Nanobody substitutions against a Bradyrhizobium DUF6894 domain-containing protein

Target sequence: MPQYRFDLIGELAARDITGHECMNDTEARRDGDLLAHRLVSEKPSLLSDRNFIIVRNDKGDEIYRAPLALH

Starting nanobody sequence: DVQLVESGGGLVQAGGSLRLSCAASGFTFSSYAMYWGRQAPGKGREWVSGINPDGSNTAYASSVKGRFTISRDNAKNTLYLQMNNLKPEDTALYYCVKPDEKKYGWLALILGIAYWGQGTQVTVSS

The site on the target combines a helical face (Leu35, Arg38, Leu39, Glu42), strand residues (Arg5, Phe6, Leu8) and a loop running from Ala14 to His20. Initially, the binder's CDR1 and CDR2 meet this loop, while CDR3 reaches across to the strand and helix. Numbering is sequential along each chain, with no antibody scheme. All structures and binding outcomes here are predictions, with no experimental measurements behind them.

1. The modelled interaction of the p.Trp106Asn variant loses strength against the starting design. In CDR3, Trp106 hydrogen-bonds to the target's Phe6 backbone and lies against its Leu8, Ala14, Leu35 and Leu39, among others. Asparagine may be too small to replace that ring, but the variant cannot be placed reliably, so its contacts are unknown.

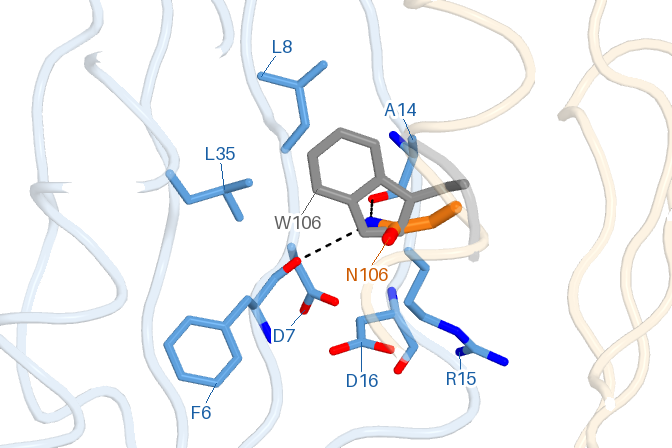
p.Trp106Asn near target Phe6, Leu8 and Ala14, with the old side chain gray, the new one orange and target residues blue. Dashes in these pictures mark polar contacts in a single prediction; a bond that most other predictions lack is treated as absent in the text.

2. p.Trp106His is predicted to make the binder bind better, and is carried forward. Histidine keeps the bond to the target's Phe6 backbone and sits against Ala14, Arg15 and Asp16, giving up the leucine contacts. Binder Trp47 and Ala59 also reach target Arg15. A compact, polar ring may suit this loop edge better than bulky tryptophan.

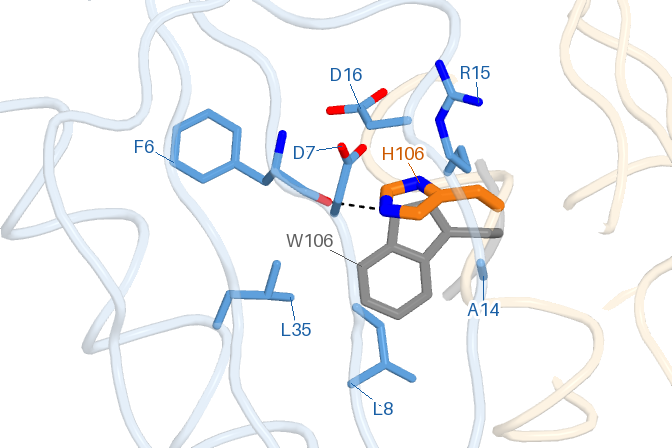
p.Trp106His with target Phe6, Ala14, Arg15 and Asp16.

3. Predicted affinity for the variant combining p.Asn52Arg and p.Lys102Ala goes down sharply. In CDR2, Arg52 gains a hydrogen bond to the target's Ile17 backbone but brings positive charge close to target Arg5. CDR3 position 102 only grazes target Thr18, before and after. Repulsion is plausible, although neither substitution is tested alone.

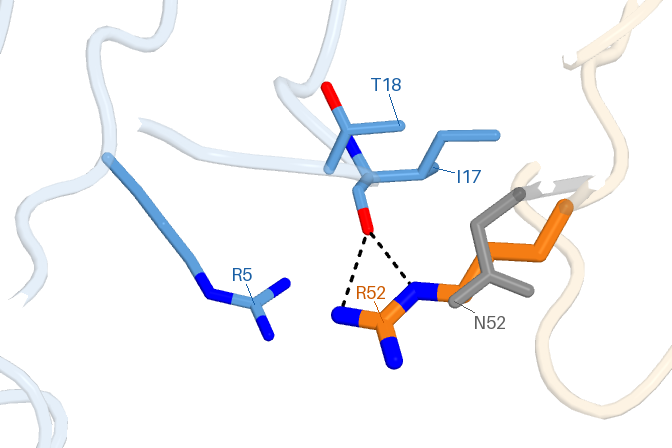
p.Asn52Arg with target Arg5, Ile17 and Thr18.

4. With p.Tyr104Phe, computed affinity for the target falls. Both rings at this CDR3 position rest against the target's Phe6, His20 and Leu35. The tyrosine hydroxyl appears to contribute, but the contacts do not show how.

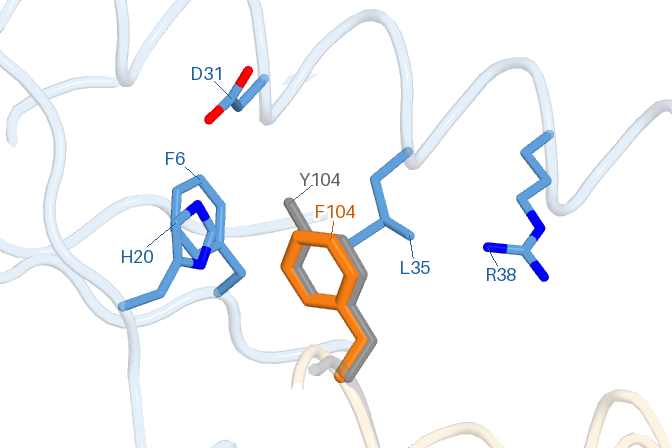
p.Tyr104Phe with target Phe6, His20 and Leu35.

5. For p.Ala59Phe together with p.His106Asp, predicted binding is much lower. Ala59 in CDR2 touches target Arg15, and His106 bonds to the target's Phe6 backbone. No dependable model of the new complex emerges. Added bulk at 59 or a negative charge near target Asp16 could be responsible.

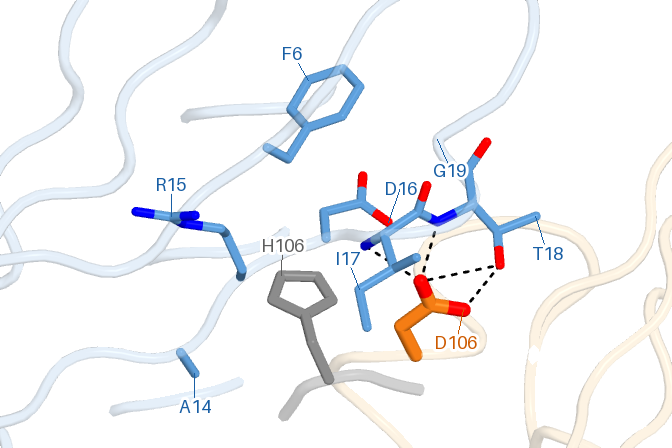
p.His106Asp with target Phe6, Ala14, Arg15 and Asp16.

6. The variant with p.Tyr35His and p.Tyr104Phe is predicted to perform worse than the best design so far. In CDR1, His35 only brushes target Ile17, which tyrosine leans against. Phe104 keeps the ring's contacts, but the salt bridge from binder Glu101 to target Arg38 disappears. Since Phe104 is already unfavorable alone, the share of His35 is unclear.

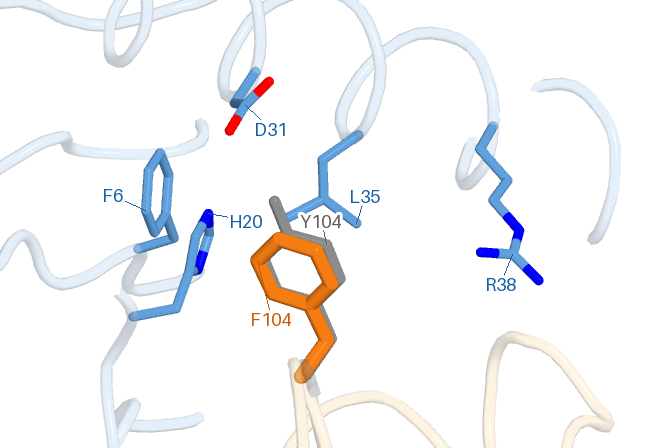
p.Tyr104Phe with target Phe6, His20, Leu35 and Arg38.

7. The modelled interaction of the p.Asn57Asp variant gains strength, making it the best design so far. This CDR2 position trades a hydrogen bond to the target's Ile17 backbone for salt bridges with Arg5 and Arg15, while lying against Ile17. Binder Thr58 regains a backbone bond to Arg15 as Trp47 and Ala59 lose contact. Complementing the arginines with a negative charge probably explains the gain.

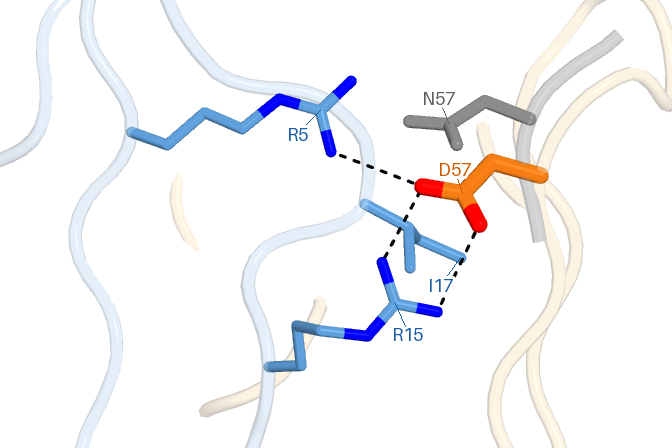
p.Asn57Asp with target Arg5, Arg15 and Ile17.

8. p.Lys103Arg leaves predicted binding about the same, and is not adopted here. Either side chain at this CDR3 position lies against target His20, consistent with two long, positive residues doing the same job.

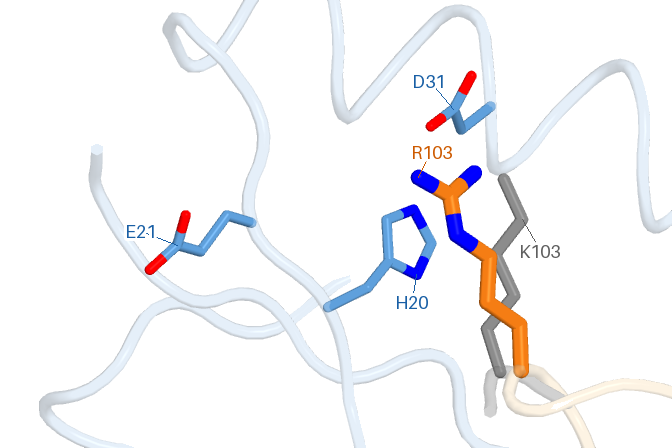
p.Lys103Arg with target His20, Glu21 and Asp31.

9. Predicted affinity for the p.Gly50Gln variant goes down steeply. Gly50 in CDR2 hardly reaches target Ile17, whereas glutamine presses against it and hydrogen-bonds to the Arg15 backbone. However, binder Ile110 and Leu111 lose their respective contacts with target Leu39 and Arg38. The added side chain may shift CDR3 along the helix.

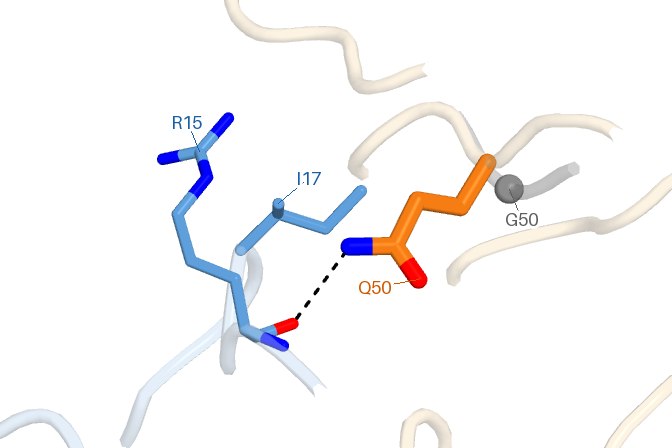
p.Gly50Gln with target Arg15 and Ile17.

10. With p.Lys102Thr and p.Lys103Val, computed affinity falls. Position 102 stays marginal to target Thr18, and Val103 only skims His20, where lysine makes fuller contact. Binder Ile110 and Leu111 also lose helix contacts. Valine may be too short, but the two effects cannot be separated.

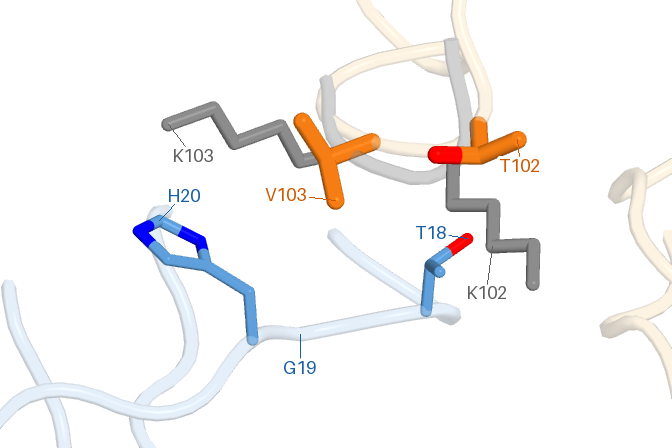
p.Lys103Val and p.Lys102Thr with target Thr18, Gly19 and His20.

11. For p.Leu107Phe, predicted binding is far lower. Leu107 in CDR3 nestles among the target's Leu8, Leu35 and Leu39. Phenylalanine keeps these neighbors and adds Ala14 and Ile53, while binder Ile110 loses target Leu39. The ring may overfill this hydrophobic patch despite touching more of it.

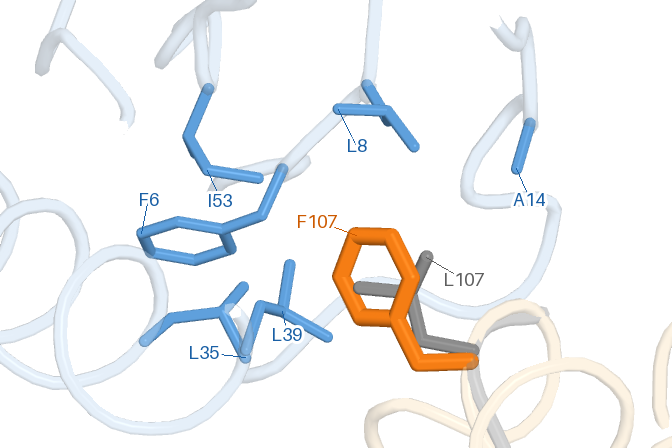
p.Leu107Phe with target Leu8, Ala14, Leu35, Leu39 and Ile53.

12. The variant with p.Tyr35Arg and p.Ile51Val is predicted to perform far worse than the best design so far. Tyr35 rests on target Ile17, which Ile51 in CDR2 scarcely reaches. The new binding arrangement is too uncertain to interpret, and this pair alone cannot show which substitution matters.

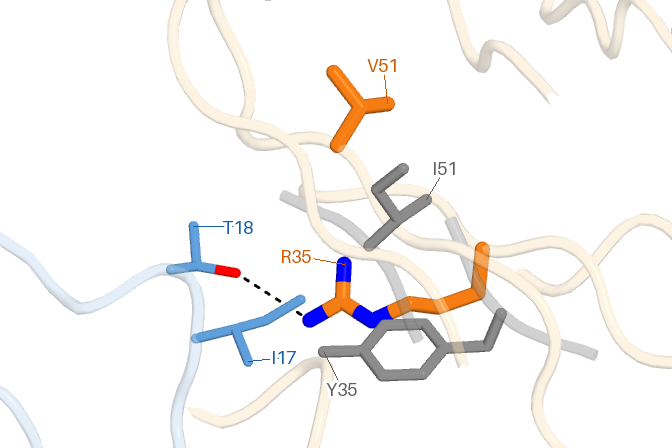
p.Tyr35Arg and p.Ile51Val with target Ile17 and Thr18.

13. The modelled interaction of the p.Tyr104Leu variant loses a great deal of strength. Leucine retains the target's Phe6 and Leu35 but misses His20, and nearby binder Leu107 shifts from target Leu8 to Ile53. Together with the milder loss for phenylalanine, this suggests that both ring and hydroxyl matter.

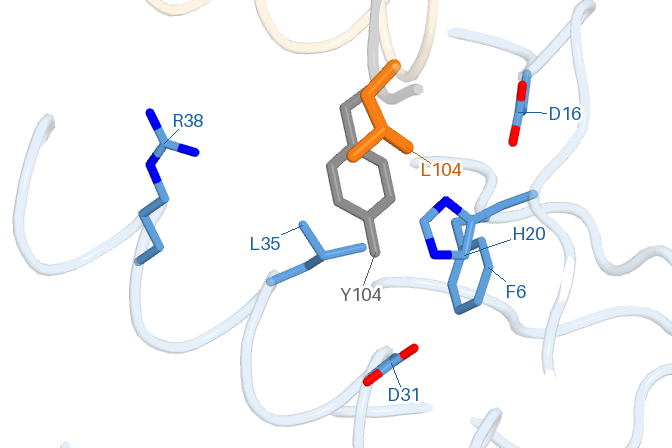
p.Tyr104Leu with target Phe6, His20 and Leu35.

14. p.Tyr35Arg alone is predicted to make the binder bind far worse. The complex again cannot be modelled with confidence, so Arg35 is enough to account for the loss in variant 12. A flexible, charged side chain is probably a poor replacement for a ring against the target's hydrophobic Ile17.

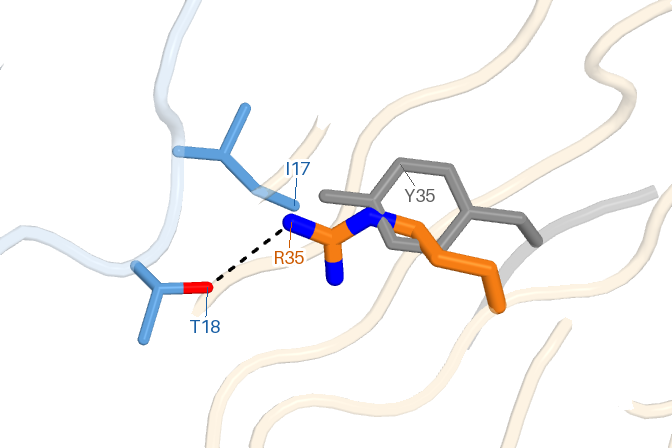
p.Tyr35Arg with target Ile17 and Thr18.

15. Predicted affinity for the p.Tyr35Thr variant goes down sharply. Threonine loses target Ile17 and finds no lasting partner. Binder Asp57 and Thr58 lose their bonds to target Arg15, which now lies near the binder's like-charged Lys65. Tyrosine's reach to Ile17 may help hold CDR2 in place.

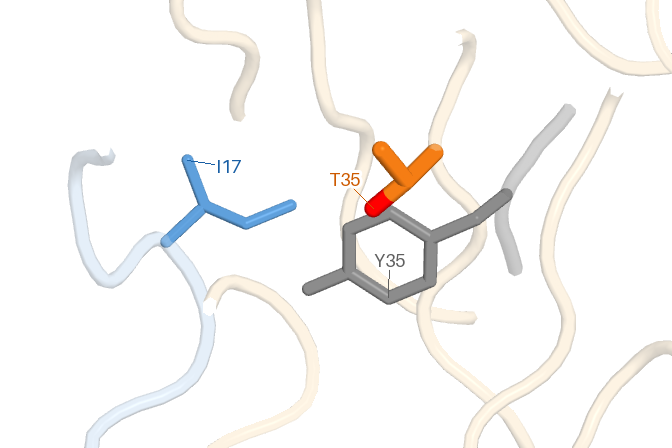
p.Tyr35Thr with target Ile17.

16. With p.Leu111Lys, computed affinity falls. Leu111 in CDR3 lies against the target's Arg38 and Leu39. Lysine keeps Leu39 and forms a salt bridge with Glu42, but puts its charge near Arg38, and binder Asp57 and Thr58 lose their bonds to target Arg15. These costs seem to outweigh the new bridge.

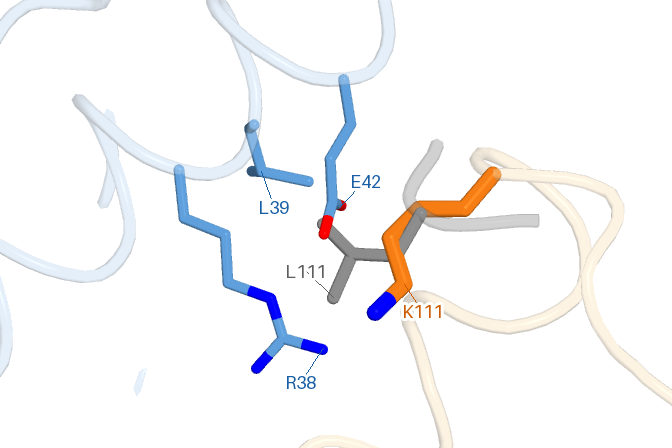
p.Leu111Lys with target Arg38, Leu39 and Glu42, showing the old binder laid onto the new pose.

17. For p.Lys103Arg together with p.Ile113Lys, predicted binding is higher, and both are carried forward. Arg103 keeps the contact with target His20. In CDR3, Ile113 just brushes target Arg38, while Lys113 has no consistent partner. Because Arg103 alone changes little, the gain points to Lys113 or the combination, though the contacts do not explain it.

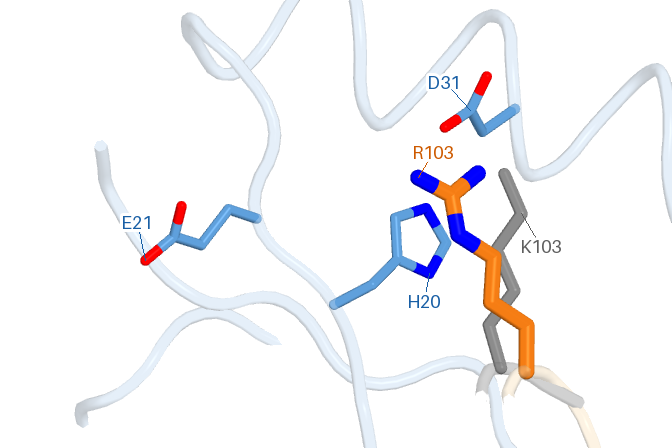
p.Lys103Arg with target His20, Glu21 and Asp31.

18. The p.Arg103Thr variant is predicted to perform worse than the best design so far. Arginine lies against target His20, whereas threonine only skims Thr18, Gly19 and His20. This resembles the valine variant and suggests that position 103 needs length.

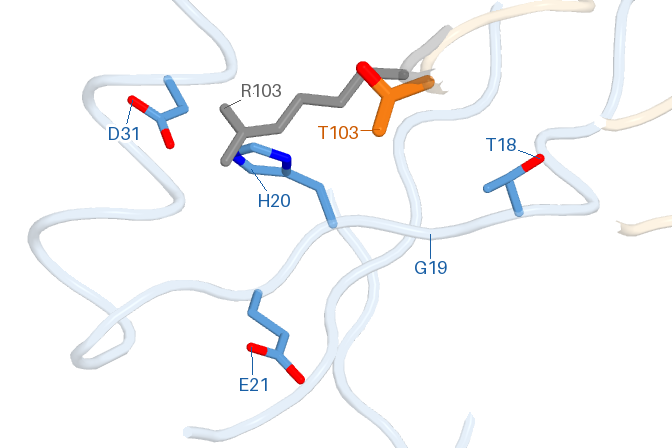
p.Arg103Thr with target Thr18, Gly19 and His20.

The best design overall is variant 17, carrying p.Asn57Asp, p.Lys103Arg, p.Trp106His and p.Ile113Lys. Its interface is modelled confidently, and it is predicted to bind far better than the starting nanobody.

Final sequence: DVQLVESGGGLVQAGGSLRLSCAASGFTFSSYAMYWGRQAPGKGREWVSGINPDGSDTAYASSVKGRFTISRDNAKNTLYLQMNNLKPEDTALYYCVKPDEKRYGHLALILGKAYWGQGTQVTVSS

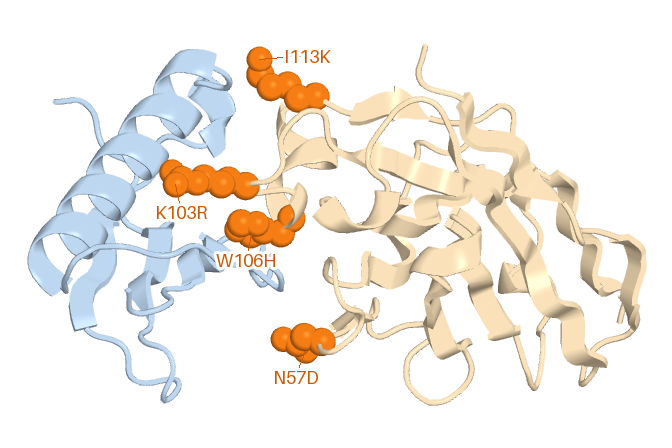
The final complex, with the target pale blue, the binder pale orange and side chains that differ from the start as orange spheres.

Along the target's loop and strand, the predictions favor aspartate at binder position 57 between target Arg5 and Arg15, supported by bonds from binder Asn52 and Thr58 to the loop. They favor keeping tyrosine at 35 and glycine at 50, both near target Ile17.

In CDR3, they favor tyrosine at 104 against target Phe6, His20 and Leu35, and a long lysine or arginine at 103 beside His20. Histidine is the best residue tried at 106, although the final model shows it contacting Ala14 without the earlier Phe6 bond. Binder Leu107, Ile110 and Leu111 supply aliphatic contact around target Leu39 and Lys43, while Glu101 pairs with target Arg38. Lysine at 113 is favored alongside Arg103, with no evident direct contact.

The predictions disfavor added bulk at 50 or 107, short side chains at 103, and replacing either tyrosine. Positive charge near target Arg38, and possibly Arg5, also looks unfavorable. An extra contact is no guarantee of a predicted gain, particularly when others are lost elsewhere.